User: The target is a toxin from Eggerthellaceae, possibly just one domain of it.

Target sequence: MDRVEVNPRIARRHPEIRADDVLHAWRNAIMLVERSADEAPDSLLVAVGFDSRGRLLEMVAVSTGIDSVHVFHAMTPPSKKTMKEMRWVR

Starting nanobody: QVQLQESGGGLVQPGGSLRLSCAASGSISSALFLGWYRQAPGKQRELVAAIFSGGYTLYADSVKGRFTISRDNAKNTVYLQMNSLKPEDTAVYYCTAYFERDGGNYWGQGTQVTVSS

Here is the predicted structure of the unmutated complex.
Amino acid sequence: MDRVEVNPRIARRHPEIRADDVLHAWRNAIMLVERSADEAPDSLLVAVGFDSRGRLLEMVAVSTGIDSVHVFHAMTPPSKKTMKEMRWVR
Amino acid sequence: QVQLQESGGGLVQPGGSLRLSCAASGSISSALFLGWYRQAPGKQRELVAAIFSGGYTLYADSVKGRFTISRDNAKNTVYLQMNSLKPEDTAVYYCTAYFERDGGNYWGQGTQVTVSS
């Protein structure tokens, strides 16, 4: 991804997660999946990556173009649903 | 748990206006993301407009200055005001909502917008 925009609400809601943490984790993501909907292609992205402080972040973004995303949600640790989707060992 | 239903689509001449509505079966006040997407025949679904918790908005470049997304939390409704419509705006328009507690998003059934002389 060439362009990654981080929504300022993340740091307001989660002061321990700064925009730079999200940028690092996104650019070094170890998982990236689309969340599916039955009737239409899903353009929401879920990623998991380590930030520069060694925390594992789950991030949710919308695609805003071919190589651009807007990350609007982040949490640590990732949700149980997301960890199951990663299938840790595999 | 939330159902979304779009309305307000139709046939309009170039330069005309339409206002799309997306009625939710439950509260949208806690949504982290509310959005409008569109899909023309043979094309991929694309983001048109988004509004995030806290009021931050995004628009596709092709609609900036012509379309406005808004929300009315009391009516659990999201709107897309579409002005200066062009034939290239012809598509099925879909509403979507994302809630943190659900870990996923909901989609409406879509409403057809056709811009033709």

Reply: All structures and binding changes here are computed, reflecting how a structure prediction model judges each variant's interface, and none is measured.

User: Numbering sequentially along each chain, what does Y56V in the nanobody's CDR2 do?

Reply: Y56V is predicted to bind more weakly. Y56 hydrogen bonds to target E5 and rests against target H70. Valine has neither the hydroxyl nor the reach, which may be why the model cannot place this candidate reliably. The starting design remains the baseline.

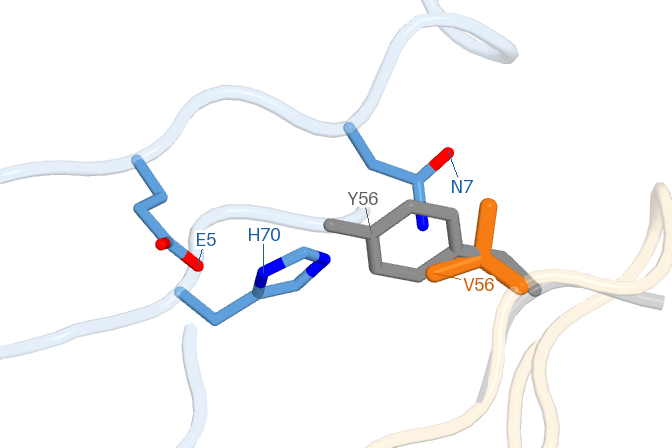
Y56V near E5, N7 and H70, with the old side chain gray, the new one orange and target residues blue. Dashes in these pictures mark polar contacts in a single prediction; the text follows the consensus of the predictions, so the two can differ.

User: What about Y98M in CDR3?

Reply: Y98M is predicted to diminish binding sharply. The tyrosine lies against a hydrophobic patch formed by target L44, V60 and F72, while the methionine candidate has no dependable pose. A flexible chain is probably a poor substitute for a broad ring here.

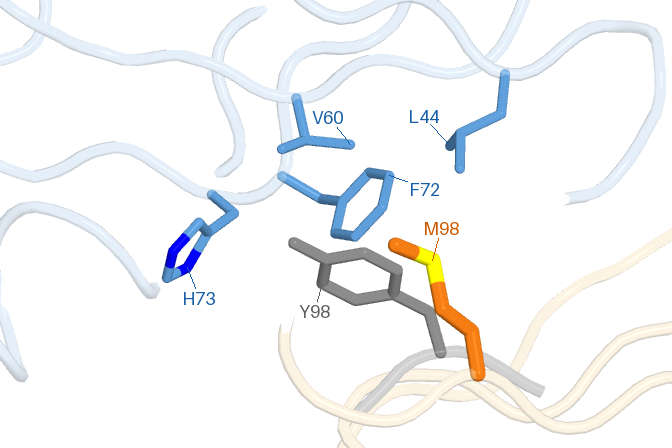
Y98M with target L44, V60, F72 and H73.

User: And N105S, also in CDR3?

Reply: Predicted binding is about the same with N105S. Serine touches target L44 as asparagine does. Elsewhere, binder E100 loses its salt bridge to target R13, at no evident net cost. The baseline keeps N105.

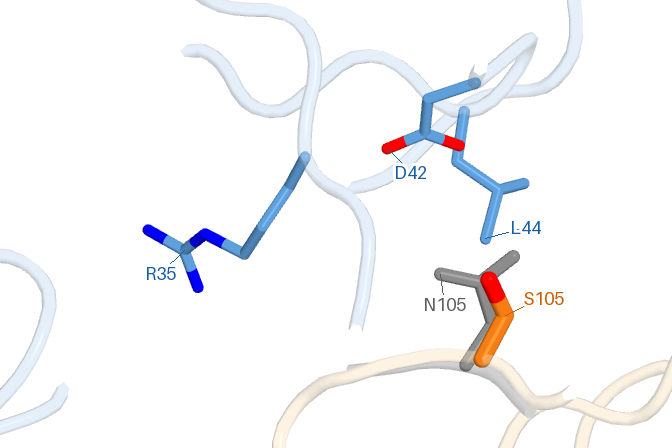
N105S with target R35, D42 and L44.

User: What if Y56V is combined with E100R in CDR3?

Reply: The pair is predicted to bind much more weakly, and its placement is uncertain. Besides removing the tyrosine, it puts a positive charge where E100 pairs with target R13 and touches H73. Repulsion could explain why it fares worse than Y56V alone.

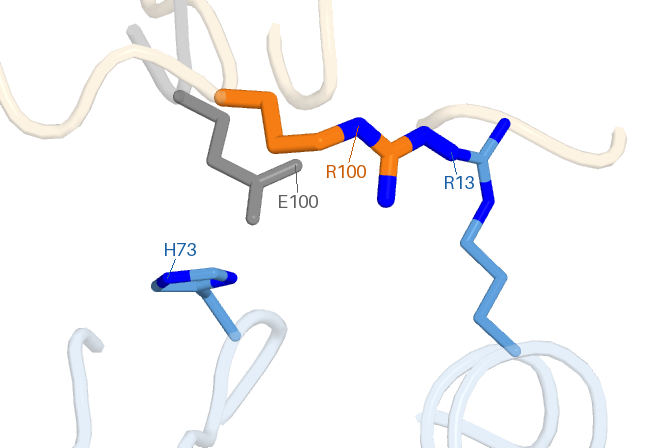
E100R with target R13 and H73.

User: How does F52Q in CDR2 fare?

Reply: F52Q is predicted to diminish binding greatly. F52 sits against H70 and F72, both on a target strand. Polar, flexible glutamine probably cannot reproduce that contact between rings, and no trustworthy complex emerges.

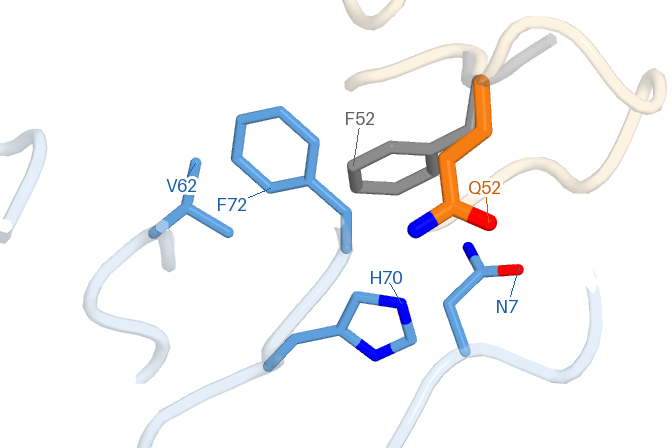
F52Q, laid onto the earlier design's pose, with target N7, V62, H70 and F72.

User: What about its neighbor, with S53E?

Reply: S53E is predicted to boost binding. Serine only grazes target R9, whereas glutamate forms salt bridges with R9, R12 and R13. These arginines make a positive patch on a target helix, well suited to a longer, acidic side chain. This candidate becomes the baseline.

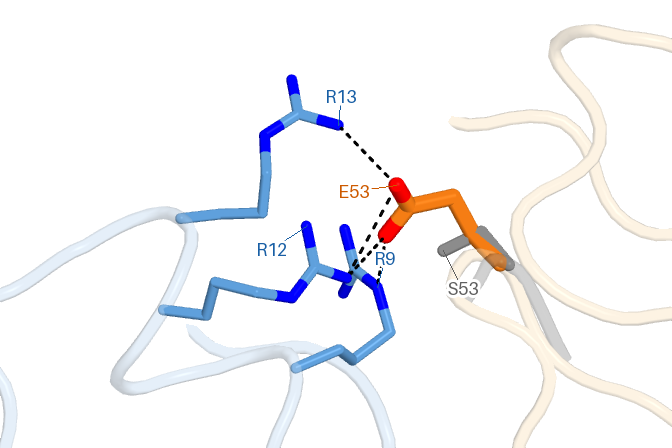
S53E with target R9, R12 and R13.

User: What do Y98H and D102N do together in CDR3?

Reply: This candidate is predicted to bind more weakly. H98 keeps target L44 but loses V60 and F72, and N102 gives up the aspartate's faint contact with target K81. Binder L32 also loses target H73, G103 its backbone hydrogen bond to R35, and N105 its contact with L44. The smaller ring may cover the hydrophobic patch poorly, though the edits cannot be separated.

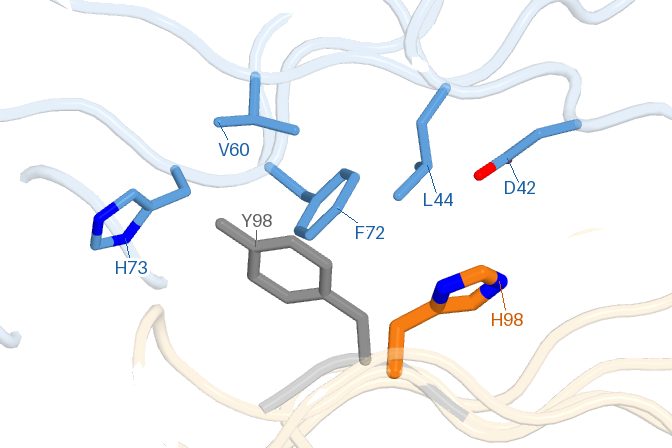
Y98H with target D42, L44, V60, F72 and H73.

User: And E53T?

Reply: With E53T, the nanobody is predicted to bind far more weakly, and the model finds no convincing arrangement. Threonine is short and neutral, so the likely cause is losing the salt bridges to target R9, R12 and R13.

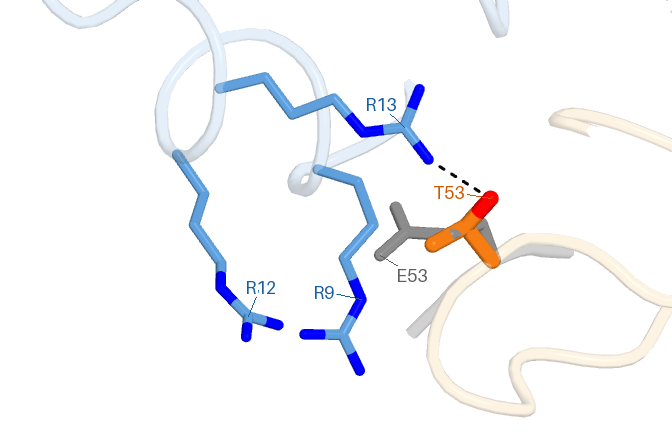
E53T with target R9, R12 and R13.

User: What happens with F52L?

Reply: F52L is predicted to diminish binding severely, leaving the pose in doubt. Leucine is still hydrophobic, but lacks the flat face that phenylalanine presents to target H70 and F72. That suggests shape matters here as well as hydrophobicity.

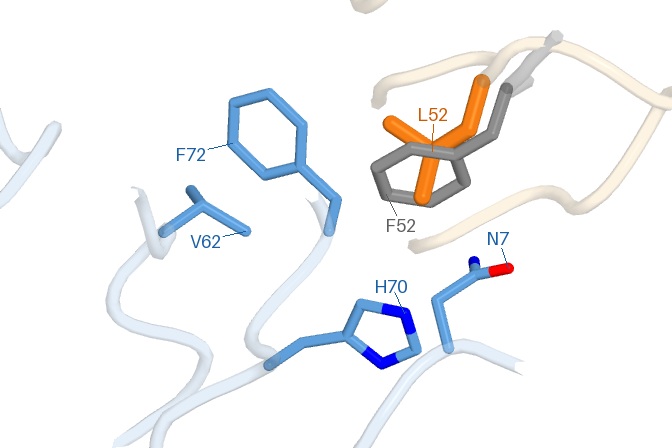
F52L with target N7, V62, H70 and F72.

User: And F52W?

Reply: F52W is predicted to bind more weakly, though the drop is smaller than with leucine. Tryptophan keeps target H70 and F72 and adds R9, but binder Y98 loses target V60. The larger ring may shift the neighboring interface. F52 stays.

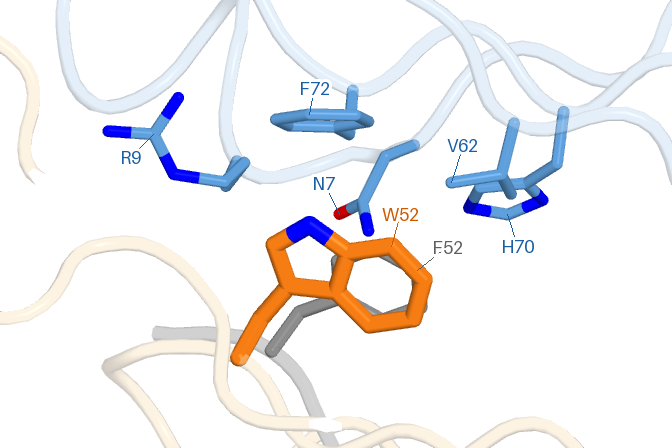
F52W with target N7, R9, V62, H70 and F72.

User: What about E53S with G104S in CDR3?

Reply: Together they are predicted to diminish binding markedly, with no reliable pose. Serine removes the charge facing target R9, R12 and R13. G104 has no consistent target contact, though replacing a glycine could constrain the loop. Either edit may contribute.

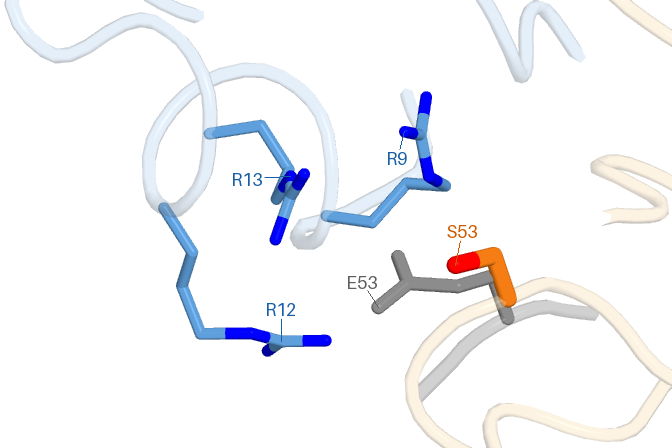
E53S with target R9, R12 and R13.

User: How about E53V with Y56L?

Reply: This pair is predicted to bind much more weakly, and its position on the target is unresolved. Valine cannot form salt bridges with the arginines, and leucine replaces a tyrosine that, in this baseline, touches target P8 and H70. The lost charge could be enough, so leucine's share is unclear.

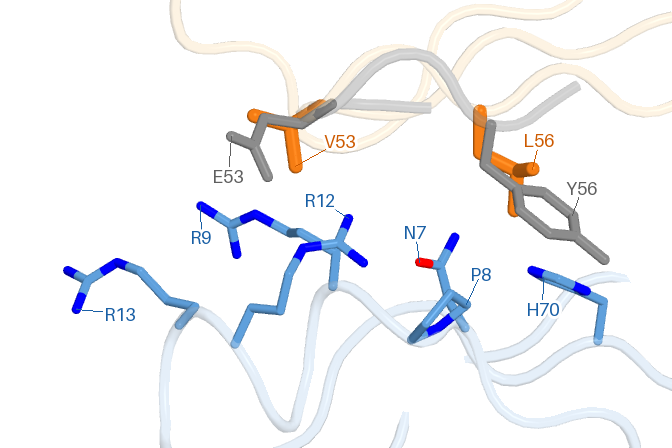
Y56L and E53V with target N7, P8, R9, R12, R13 and H70.

User: What does N105W do?

Reply: N105W is predicted to bind more tightly. Asparagine touches only target L44, while tryptophan also reaches R35 in a target loop. Its broad ring plausibly covers surface that asparagine and serine leave exposed. W105 joins E53 in the baseline.

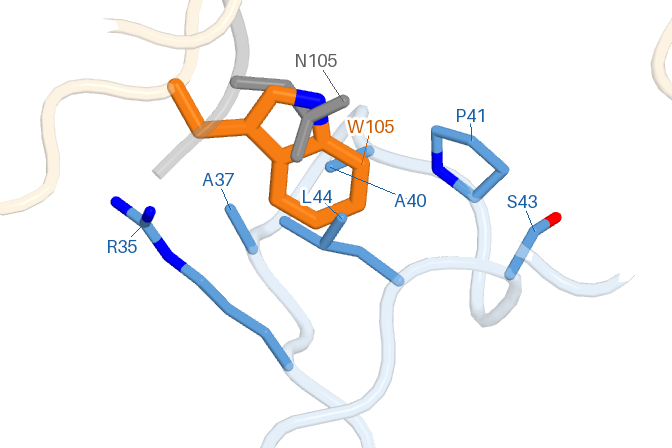
N105W with target R35, A37, A40, P41, S43 and L44.

User: And F33M in CDR1 together with Y56T?

Reply: The combination is predicted to boost binding. M33 keeps target F72 but loses V62. Y56 now touches target N7, P8 and H70; threonine gives up H70, keeps P8 and hydrogen bonds to N7. Binder L58 also gains target T64. The hydroxyl may offer what valine and leucine lack, but neither edit can be credited alone. Both enter the baseline.

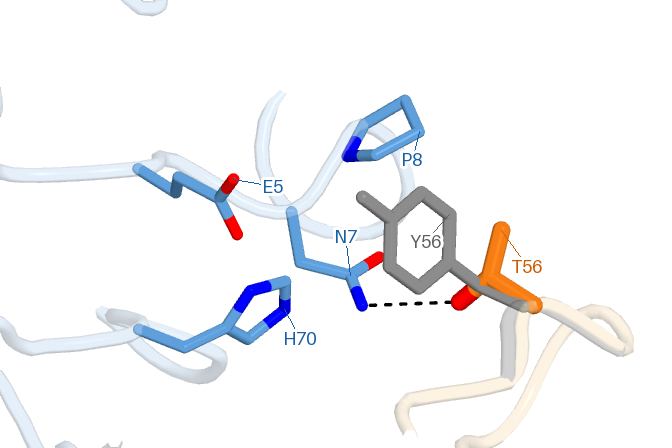
Y56T with target E5, N7, P8 and H70.

User: What about L58P in CDR2?

Reply: L58P is predicted to diminish binding steeply, and the complex becomes uncertain. Leucine lies against target T64 and H70. Proline has less reach and restricts the backbone, so it may both lose those contacts and distort the binder locally.

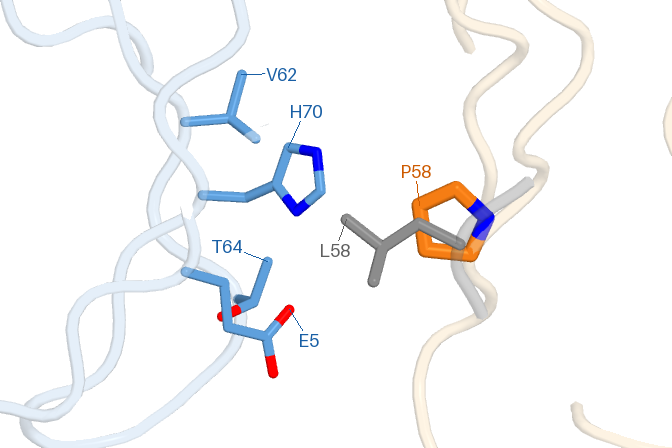
L58P with target E5, V62, T64 and H70.

User: And F52Y with L58Y?

Reply: That candidate is predicted to bind far more weakly. Y52 retains the phenylalanine's contacts with target N7, H70 and F72, while Y58 keeps T64 but loses H70. Binder W107 gains target P41. These modest changes do not explain so large a drop, and neither edit is isolated.

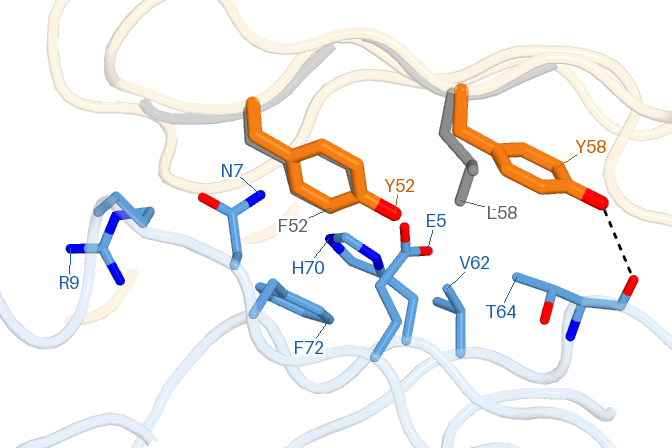
F52Y and L58Y with target E5, N7, R9, V62, T64, H70 and F72.

User: What does E53S do alone on this baseline?

Reply: E53S is predicted to diminish binding substantially. Here glutamate lies against target R9 and R13 and forms salt bridges with both, whereas serine merely brushes R9. With no accompanying edit, this supports a central role for the acidic side chain. E53 stays.

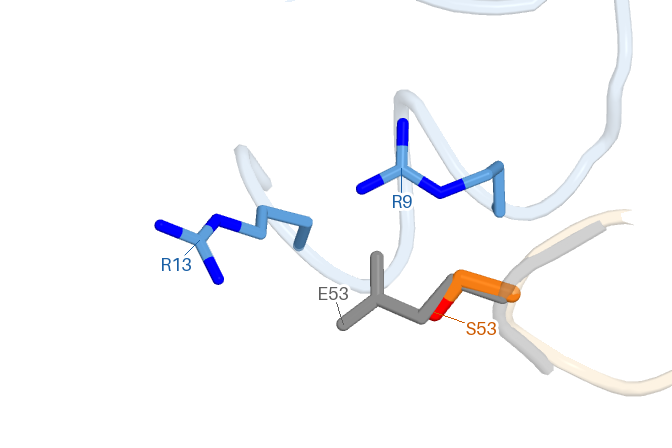
E53S with target R9 and R13.

User: Which design is best overall?

Reply: It is the baseline carrying F33M, S53E, Y56T and N105W. It is predicted to bind much more tightly than the starting nanobody, and its interface is modelled with confidence.

Final sequence: QVQLQESGGGLVQPGGSLRLSCAASGSISSALMLGWYRQAPGKQRELVAAIFEGGTTLYADSVKGRFTISRDNAKNTVYLQMNSLKPEDTAVYYCTAYFERDGGWYWGQGTQVTVSS

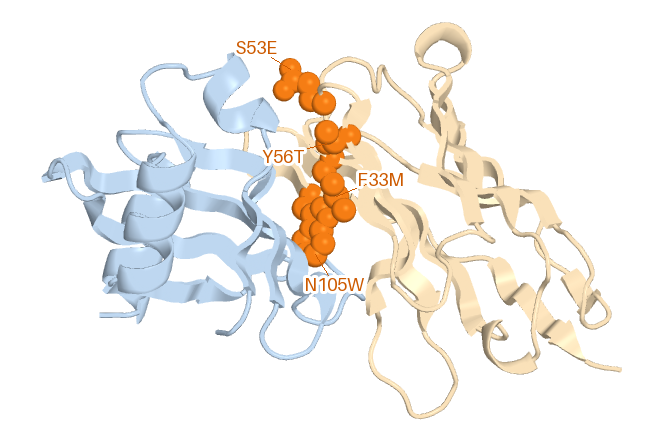
The whole final complex, with the target pale blue, the binder pale orange and side chains that differ from the start as orange spheres.

User: What does this target want from a binder?

Reply: The predictions favor an acidic side chain at binder position 53, facing target R9 and R13, and aromatic rings around target F72. Phenylalanine suits position 52, against H70 and F72, and tyrosine suits 98, across L44, V60 and F72. At 105 they favor a large ring, with tryptophan spanning target R35, S43 and L44.

Leucine at 58 covers target T64 and H70. Threonine at 56, hydrogen bonded to target N7, and methionine at 33, against F72, are favored as a pair. In the final model, binder L32 and E100 also meet target H73, while framework Y37, R45 and W107 line the target loop from A37 to S43.

The predictions argue against neutral residues at 53, nonaromatic or bulkier ones at 52, methionine at 98, valine at 56 and proline at 58. Arginine at 100, histidine at 98 and tyrosine at 52 or 58 also look unfavorable, though each appears only alongside another edit.